# Designing a minibinder for a Calothrix restriction enzyme domain

The site poses a problem of mixed chemistry: isoleucines and leucine lie among serines, glutamates and arginines on a largely helical surface. A binder has to cover nonpolar side chains without leaving their polar neighbors buried and unpaired. The target is a type I restriction enzyme R protein N-terminal domain-containing protein from Calothrix, possibly represented by a single domain.

Target sequence: MAVISDRQWDLSVVNRDGKLVLVVEVKSKTNVPPEWATKFRRNILAHGILANAPYFLMVFPDKFYLWTNSENLILEKEPDYTIDAHPILDPYFERAGIVGDRISGQSLEIIIASWLGEIIHSEKPSQNFDATQLWLIESGLYDALAGGQFQDEGIA

Starting minibinder, 86 residues: MKKRKYFSFDVVFRDKDGKGLVVTFYARDPDGSSGDYEDLDDFLEFASVLLVEVKHIFDDSSKTREQIEDELRPLLRLFERYLRRR

Predicted complex (target, then binder):
């Protein structure tokens, strides 16, 4: 049965209605190609809790991969977006005084939680989105996260 | 509090009303009696990133108390998870 619910995502976000919106997997590897990320997500979904979230975000220090419509459980699907992480993460690395290509996964999780927290608690989307933010708007992720909250650990 | 033969330190975060959070960091006992403390640099990196992000949240005067608590909650849970694995 679903007793494997002790497995958990690194981070997850629910909307105002308590519905799961996003699951996040954080890795400290760099230069990971999309083909590897596709297979890695497939393995996570096949061996773990099924993601009933519409968004799956895989985070590396240098790039993100985003899958949309992830609740449809198509296990081998290429990412819908490949995102350069540097414009998003470099301010966090800079204020912490750390080098991004050597960050541990656990430290990166803190940064990602802080970054997503800013989106979740954002009151109004900016009218002037630059290119680094377009994927958040186009994917619908920005609006899906706004007003949500991080899910408690061990929600299974 | 009993001190081990290595070191520990507290970091205290307080809002303007004097309410706060105390975060205690341990370094490995030099006698080797504890588990996974071989990565002191990894621990110090984690602690510094955590403290920087917590300070950033507290320093933002535009945030409500509820917003601060909501933003801190996932960071504190990541810290608790880190400690349980050590």
């Amino acid at each position: 049965m679903a007793v494997i619910s002790d497995r958990q995502w690194d981070l997850s976000v629910v909307n105002r209605d308590g519905k799961l919106v996003l699951v996040v997997e954080v890795k400290s590897k760099t230069n990971v190609p999309p083909e590897w990320a596709t297979k890695f997500r497939r393995n996570i979904l096949a061996h773990g809790i099924l993601a009933n979230a519409p968004y799956f975000l895989m985070v590396f220090p240098d790039k993100f991969y985003l899958w949309t419509n992830s609740e449809n459980l198509i296990l081998e699907k290429e990412p819908d977006y490949t995102i350069d992480a540097h414009p998003i993460l470099d301010p966090y690395f800079e204020r912490a005084g750390i080098v991004g290509d050597r960050i541990s996964g656990q430290s990166l999780e803190i940064i990602i939680a802080s970054w997503l927290g800013e989106i979740i608690h954002s009151e109004k989307p900016s009218q002037n989105f630059d290119a680094t933010q377009l994927w958040l708007i186009e994917s619908g992720l920005y609006d899906a996260l706004a007003g949500g909250q991080f899910q408690d650990e061990g929600i299974a | 509090m009993k001190k081990r033969k290595y070191f520990s330190f507290d970091v205290v975060f307080r809002d303007k009303d004097g309410k706060g959070l105390v975060v205690t960091f341990y370094a490995r006992d030099p006698d080797g009696s504890s588990g996974d403390y071989e990565d002191l640099d990894d621990f110090l990196e984690f602690a510094s990133v955590l403290l920087v992000e917590v300070k950033h949240i507290f320093d933002d005067s535009s945030k409500t108390r509820e917003q601060i608590e909501d933003e801190l909650r996932p960071l504190l849970r990541l810290f608790e998870r880190y400690l349980r694995r050590r």

All structures and outcomes here come from prediction, so real binding may differ.

The binder starts with two helices against the site. The first carries Glu45, Val49 and Glu53, and the second Leu75, Leu78 and Arg81. Each design is made from, and compared with, the best so far, called the baseline.

## 1. Positions 50 and 67

Changing leucine 50 to glycine and glutamine 67 to asparagine is a large predicted setback. In the baseline, Leu50 on the first helix rests against target Ile110, while Gln67 on the second only grazes target His121. The variant cannot be placed reliably. Glycine removes a nonpolar side chain and tends to destabilize helices, making it the likelier cause.

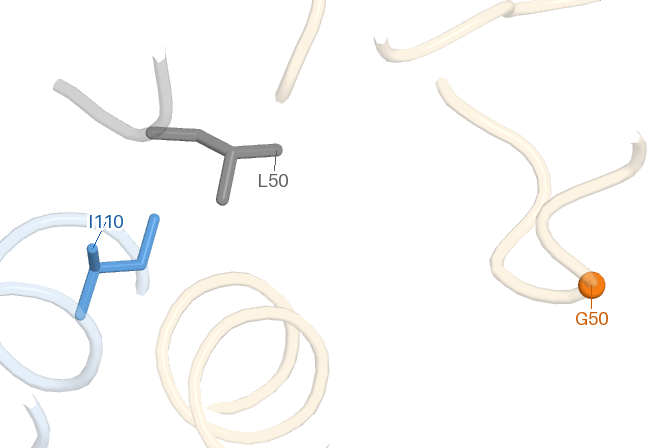
Leucine 50 to glycine near target Ile110, with the variant laid onto the earlier pose, the old side chain gray, the new one orange and target residues blue. Only one of the repeated predictions is pictured each time, with dashes for its possible hydrogen bonds; a bond that most other predictions lack is treated as absent in the text.

## 2. Positions 46 and 71

With phenylalanine 46 to tyrosine and glutamate 71 to leucine, predicted recognition of the target is far poorer. Binder Phe46 lies against target Gln106 and Ile110, whereas tyrosine finds no lasting contact. Leu71 still meets target His121, but the pose shifts and binder Glu45 loses its hydrogen bond to the backbone of target Ser104. The added hydroxyl may fit poorly here.

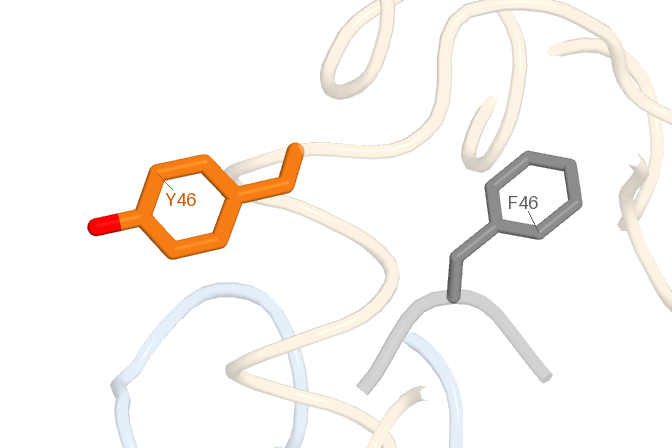
Phenylalanine 46 to tyrosine, with the old binder laid onto the new pose and no target residue close enough to draw.

## 3. Positions 56 and 78

Histidine 56 to glutamate with leucine 78 to aspartate is predicted to be highly unfavorable. Binder His56 hydrogen-bonds to target Arg95, and binder Leu78 covers target Leu11, Glu109 and Ile110. No dependable pose remains after the edits. Aspartate would put a negative charge against nonpolar side chains and another acid, a plausible explanation.

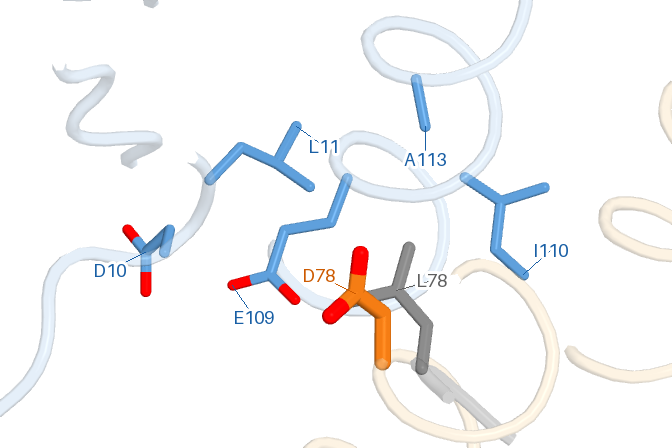
Leucine 78 to aspartate, laid onto the earlier pose, near target Leu11, Glu109 and Ile110.

## 4. Positions 70 and 73

The binder with aspartate 70 to asparagine and arginine 73 to lysine is a comparable predicted hit to the baseline. Before and after, these second-helix residues only brush target His121 and Asp152, respectively. Conservative edits at the rim appear to matter little.

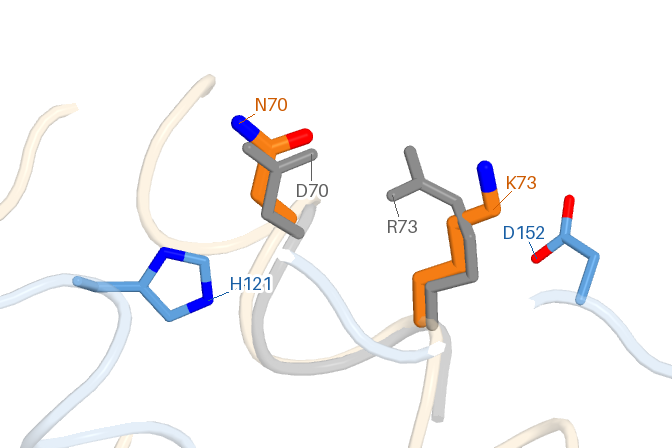
Aspartate 70 to asparagine and arginine 73 to lysine, with target His121 and Asp152.

## 5. Positions 75 and 81

Relative to the baseline, leucine 75 to glycine and arginine 81 to methionine greatly weaken the modelled association. Binder Leu75 sits on target Ala113, while binder Arg81 bonds to the backbone of target Asp10 and forms a salt bridge with Glu109. The variant's placement is uncertain. Methionine cannot supply those polar bonds, and glycine strips packing from the middle of a helix, so either could contribute.

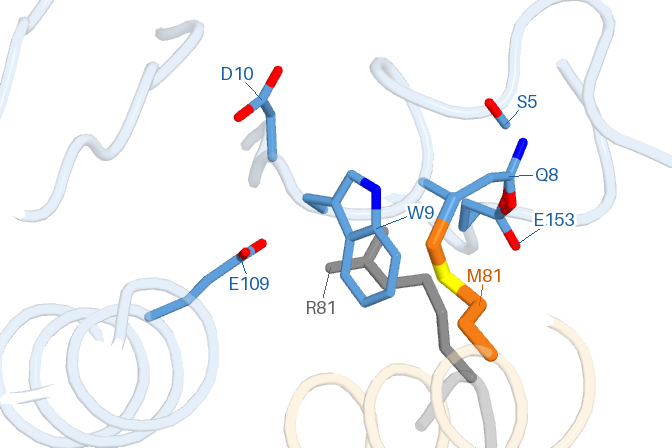
Arginine 81 to methionine, near target Asp10, Glu109 and Glu153.

## 6. Positions 53 and 82

Glutamate 53 to lysine with tyrosine 82 to phenylalanine amounts to a major predicted setback. Binder Glu53 pairs with target Arg95, hydrogen-bonds to Ser114 and lies against Tyr92 and Ile110. Binder Tyr82 touches target Gln106. No convincing pose emerges, and reversing the charge beside the target's arginine seems a likelier reason than losing a hydroxyl.

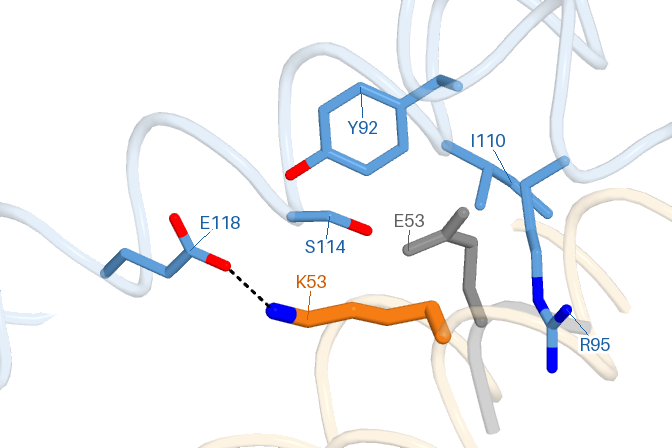
Glutamate 53 to lysine, near target Tyr92, Arg95 and Ser114.

## 7. Positions 56 and 71

In the variant with histidine 56 to arginine and glutamate 71 to glutamine, predicted recognition is improved. Binder Arg56 gives up histidine's hydrogen bond to target Arg95 and sits close to that like charge, but it reaches target Ser114 with a hydrogen bond and Glu118 with a salt bridge. Binder Gln71 stays on target His121 and also bonds to Glu118, as does the binder's loop residue Lys63.

Adding a positive charge and removing a negative one both plausibly suit this target acid, though their effects cannot be separated. Both edits enter the baseline.

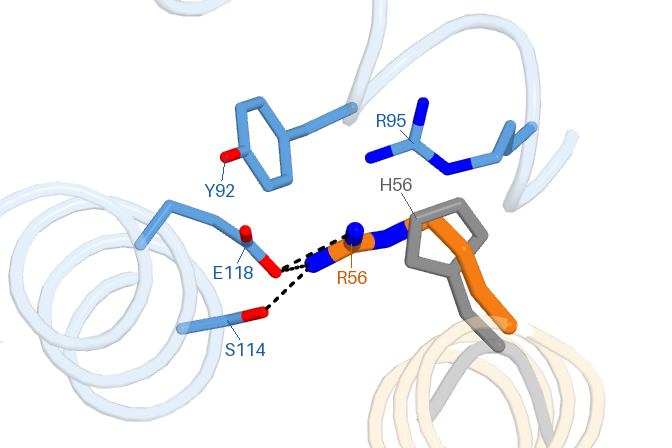
Histidine 56 to arginine, with target Arg95, Ser114 and Glu118.

## 8. Positions 63 and 74

Lysine 63 to tryptophan with proline 74 to glutamate has essentially no predicted effect. Binder Trp63 trades the salt bridge to target Glu118 for packing across Gly117, Glu118 and His121. Binder Glu74 meets target Phe150 as proline does. Binder Arg56 and Gln71 lose their hydrogen bonds to target Ser114 and Glu118, which the new packing may offset. The baseline stands.

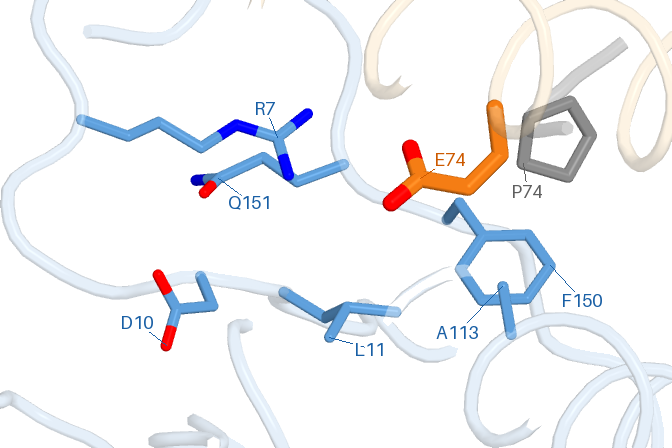
Proline 74 to glutamate, near target Leu11, Ala113 and Phe150.

## 9. Positions 57 and 75

The binder with isoleucine 57 to methionine and leucine 75 to serine is a much weaker predicted hit. Position 57 goes from marginal contact to nothing steady. Binder Ser75 touches target Ile110 in place of Ala113 and Ser114, and nearby Leu78 comes away from target Leu11 and Ile110. Together with the glycine result, this suggests that position 75 needs nonpolar bulk to seat the second helix.

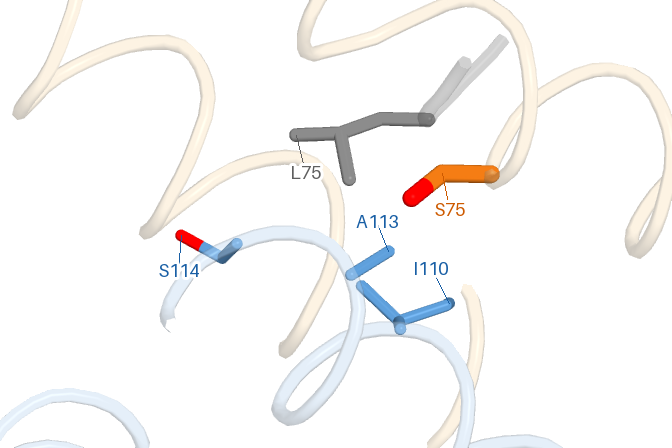
Leucine 75 to serine, with target Ile110, Ala113 and Ser114.

## 10. Positions 70 and 85

Aspartate 70 to glutamate and arginine 85 to serine leave the modelled association about where it was. Binder position 70 loosens against target His121. Near the binder's C-terminus, Ser85 replaces a faint contact with target Glu109 by a hydrogen bond to Gln106. Such an exposed bond may gain little over bonding to water, and neither edit is kept.

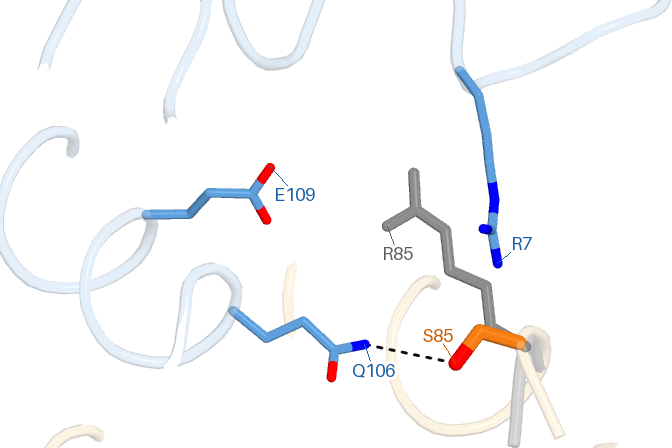
Arginine 85 to serine, with target Arg7, Gln106 and Glu109.

## 11. Positions 45 and 56

Glutamate 45 to tyrosine with arginine 56 to tryptophan is a predicted setback. Binder Glu45 hydrogen-bonds to target Ser107 and to both the backbone and side chain of Ser104, whereas tyrosine merely leans on target Ile98. Binder Trp56 stays against target Arg95 but loses the bonds to Ser114 and Glu118. Aromatic packing apparently does not make up for the combined polar losses.

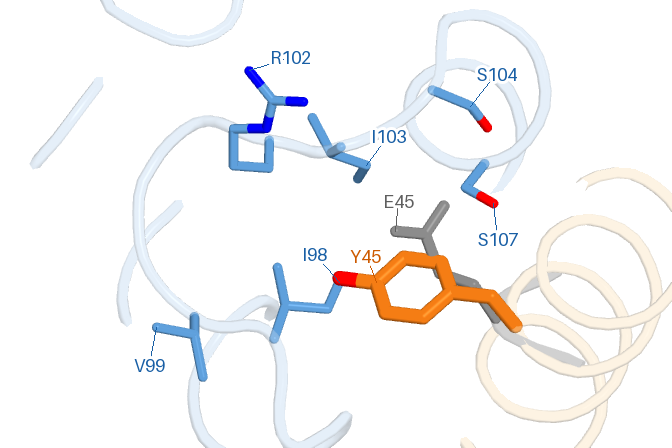
Glutamate 45 to tyrosine, near target Ile98, Ser104 and Ser107.

## 12. Positions 74 and 81

With proline 74 to valine and arginine 81 to glutamate, predicted recognition roughly equals the baseline's. Binder Val74 keeps target Phe150 and adds Ala113. Binder Glu81 loses the bonds to target Asp10 and Glu109 and now sits near the like charges of Glu109 and Glu153, but it pairs with target Arg7. This mixed patch seems to offer a partner for either charge. Neither edit is adopted.

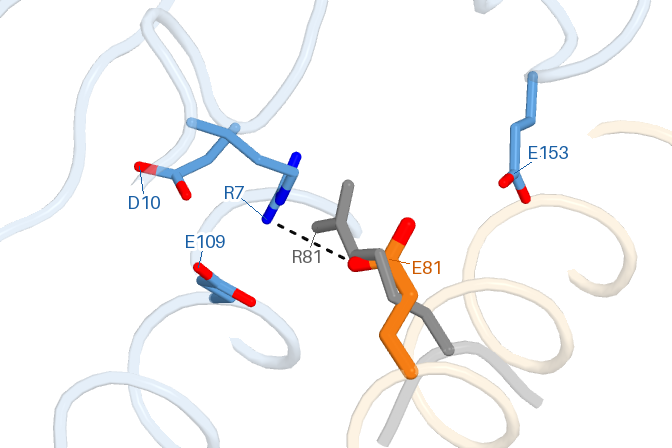
Arginine 81 to glutamate, with target Arg7, Asp10, Glu109 and Glu153.

## 13. Positions 45 and 53

Glutamate 45 to aspartate with glutamate 53 to valine is strongly unfavorable in the prediction. Binder Asp45 keeps the charge but only touches target Ile98, suggesting it is too short to reach the serines. Binder Val53 fits against target Tyr92, Ile110 and Ser114, but cannot form the salt bridge to Arg95 or the hydrogen bond to Ser114. Binder Arg56 also leaves target Arg95 and Ser114.

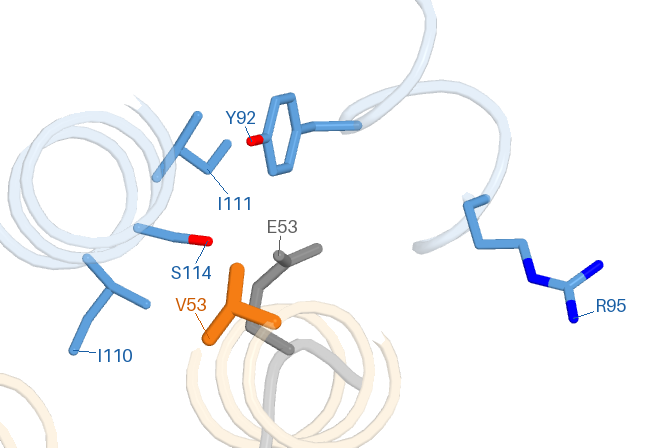
Glutamate 53 to valine, near target Tyr92, Arg95, Ile110 and Ser114.

## 14. Positions 53 and 67

The binder with glutamate 53 to leucine and glutamine 67 to methionine is a far weaker predicted hit. Leu53 makes the same target contacts as valine, while position 67 loses only glancing ones. Binder Arg56 again moves from target Arg95 to Tyr92. The repetition suggests that the acid at 53 both pairs with the target's arginine and helps the binder's arginine sit beside it.

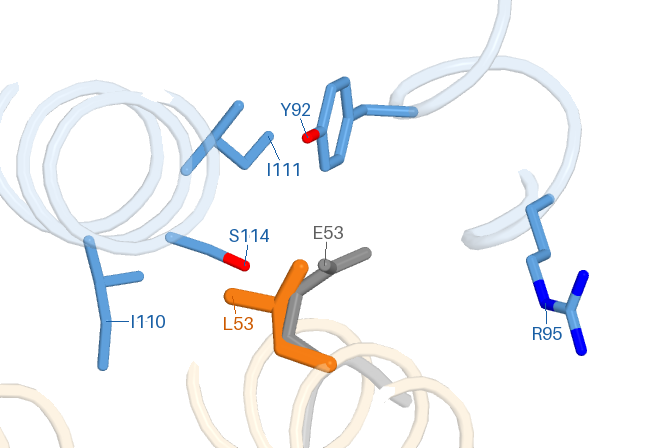
Glutamate 53 to leucine, near target Tyr92, Arg95, Ile110 and Ser114.

## 15. Positions 78 and 86

Relative to the baseline, leucine 78 to threonine and arginine 86 to phenylalanine weaken the predicted association. Binder Thr78 remains on target Ile110 and gains a hydrogen bond to Glu109, but no longer reaches Leu11. The binder's terminal residue loses only a light touch on target Gln106. As with aspartate, a smaller polar residue at 78 appears to be a poor exchange for leucine.

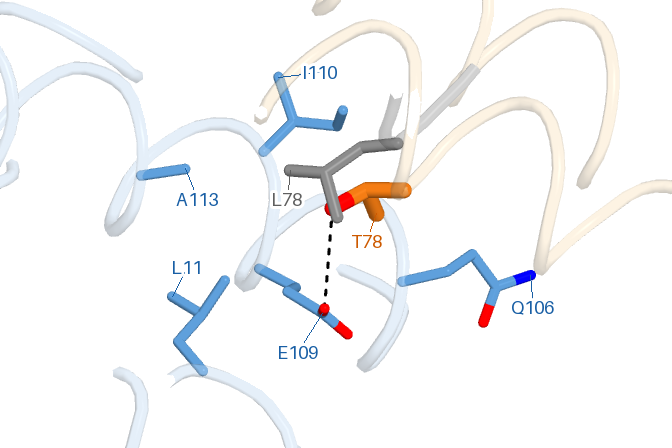
Leucine 78 to threonine, with target Leu11, Glu109 and Ile110.

## 16. Positions 9 and 46

Phenylalanine 9 to glutamate with phenylalanine 46 to valine is a predicted improvement. Position 9, on the binder's first strand, has no stable target contact either way. Binder Val46 only skims target Gln106 and Ile110, where the ring packed. Binder Glu45 shifts from target Ile103 to Ile98, which binder Val49 now also meets. A smaller residue may let the helix settle differently, although the contacts do not establish the cause. Both edits enter the baseline.

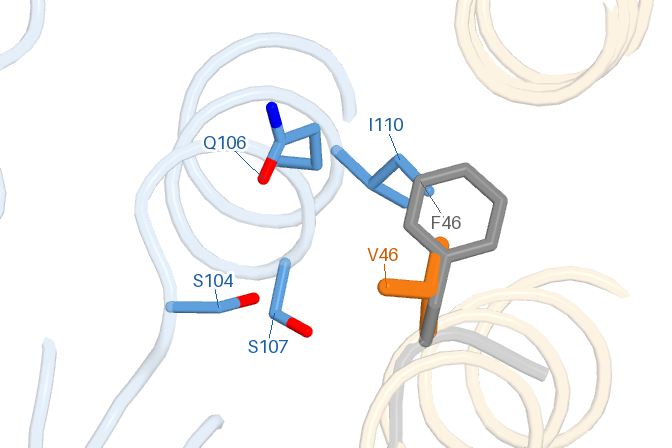
Phenylalanine 46 to valine, with target Ser104, Gln106, Ser107 and Ile110.

## 17. Positions 46 and 63

With valine 46 to phenylalanine and lysine 63 to tryptophan, predicted recognition is poorer. The restored ring returns to target Gln106 and Ile110, while binder Glu45 and Val49 leave target Ile98. Binder Trp63 again replaces a salt bridge with packing around target Glu118. Because tryptophan was tolerated in design 8, the bulk at 46 is the likelier cause, though neither design tests it alone.

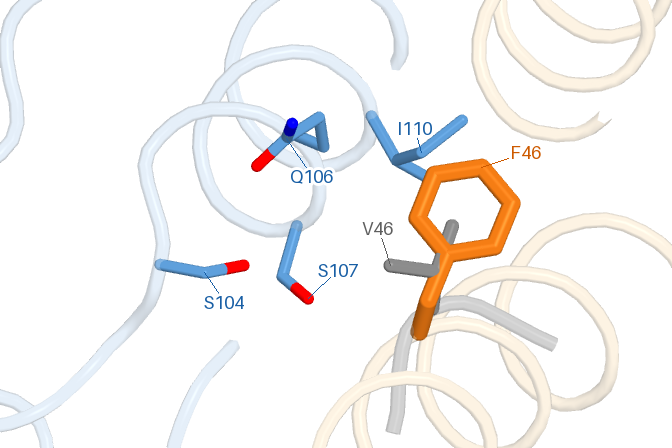
Valine 46 to phenylalanine, with target Ser104, Gln106, Ser107 and Ile110.

## 18. Positions 45 and 63

Glutamate 45 to leucine with lysine 63 to tyrosine is predicted to be very unfavorable. Binder Leu45 retains target Ile98 but cannot hydrogen-bond to Ser104 or Ser107. Binder Tyr63 hardly reaches target Glu118, the pose moves, and binder Gln71 loses its bond to that acid. As with tyrosine and aspartate at 45, the loss of the serine bonds probably contributes.

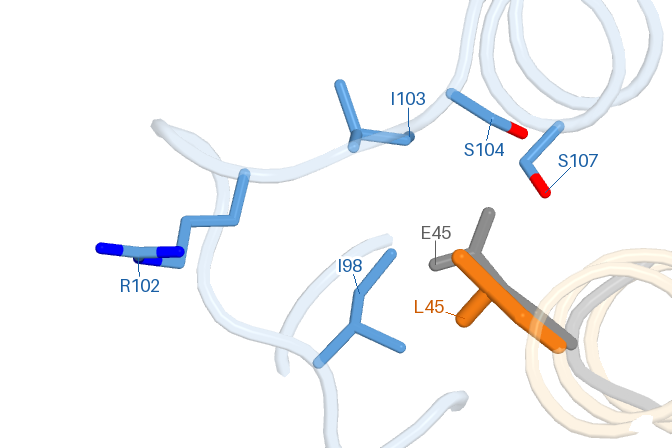
Glutamate 45 to leucine, near target Ile98, Ser104 and Ser107.

## The resulting binder

Design 16 is the best overall, with a confidently modelled interface and far better predicted binding than the start. It carries phenylalanine 9 to glutamate, phenylalanine 46 to valine, histidine 56 to arginine and glutamate 71 to glutamine.

Final sequence: MKKRKYFSEDVVFRDKDGKGLVVTFYARDPDGSSGDYEDLDDFLEVASVLLVEVKRIFDDSSKTREQIEDQLRPLLRLFERYLRRR

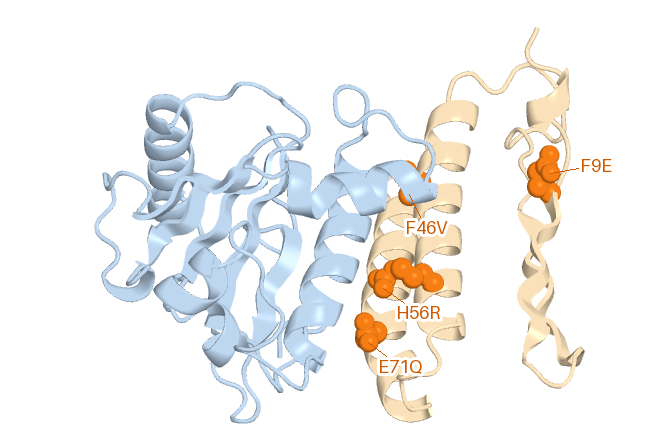
The whole final complex, with the target pale blue, the binder pale orange and side chains that differ from the start as orange spheres.

## What this target wants

Every design changes two residues, so preferences at single positions are inferences. On the binder's first helix, the predictions favor glutamate at 45, reaching target Ser104 and Ser107, and glutamate at 53, pairing with target Arg95 and Ser114. Between them, they favor a compact valine at 46 over an aromatic ring. Binder Val49, never varied, covers target Ile98, Ile110 and Ile111.

Around target Glu118, the favored combination is binder Arg56 and Gln71, supported by Lys63. On the second helix, leucines are preferred at 75, against target Ala113 and Ser114, and at 78, against target Leu11 and Ile110. Binder positions 70, 73, 74 and 85 appear tolerant, and 81 can accept either charge.

The predictions argue against glycine at binder positions 50 and 75, small polar residues at 75 and 78, and shortening the acid at 45 or replacing either anchoring glutamate with a nonpolar or oppositely charged side chain.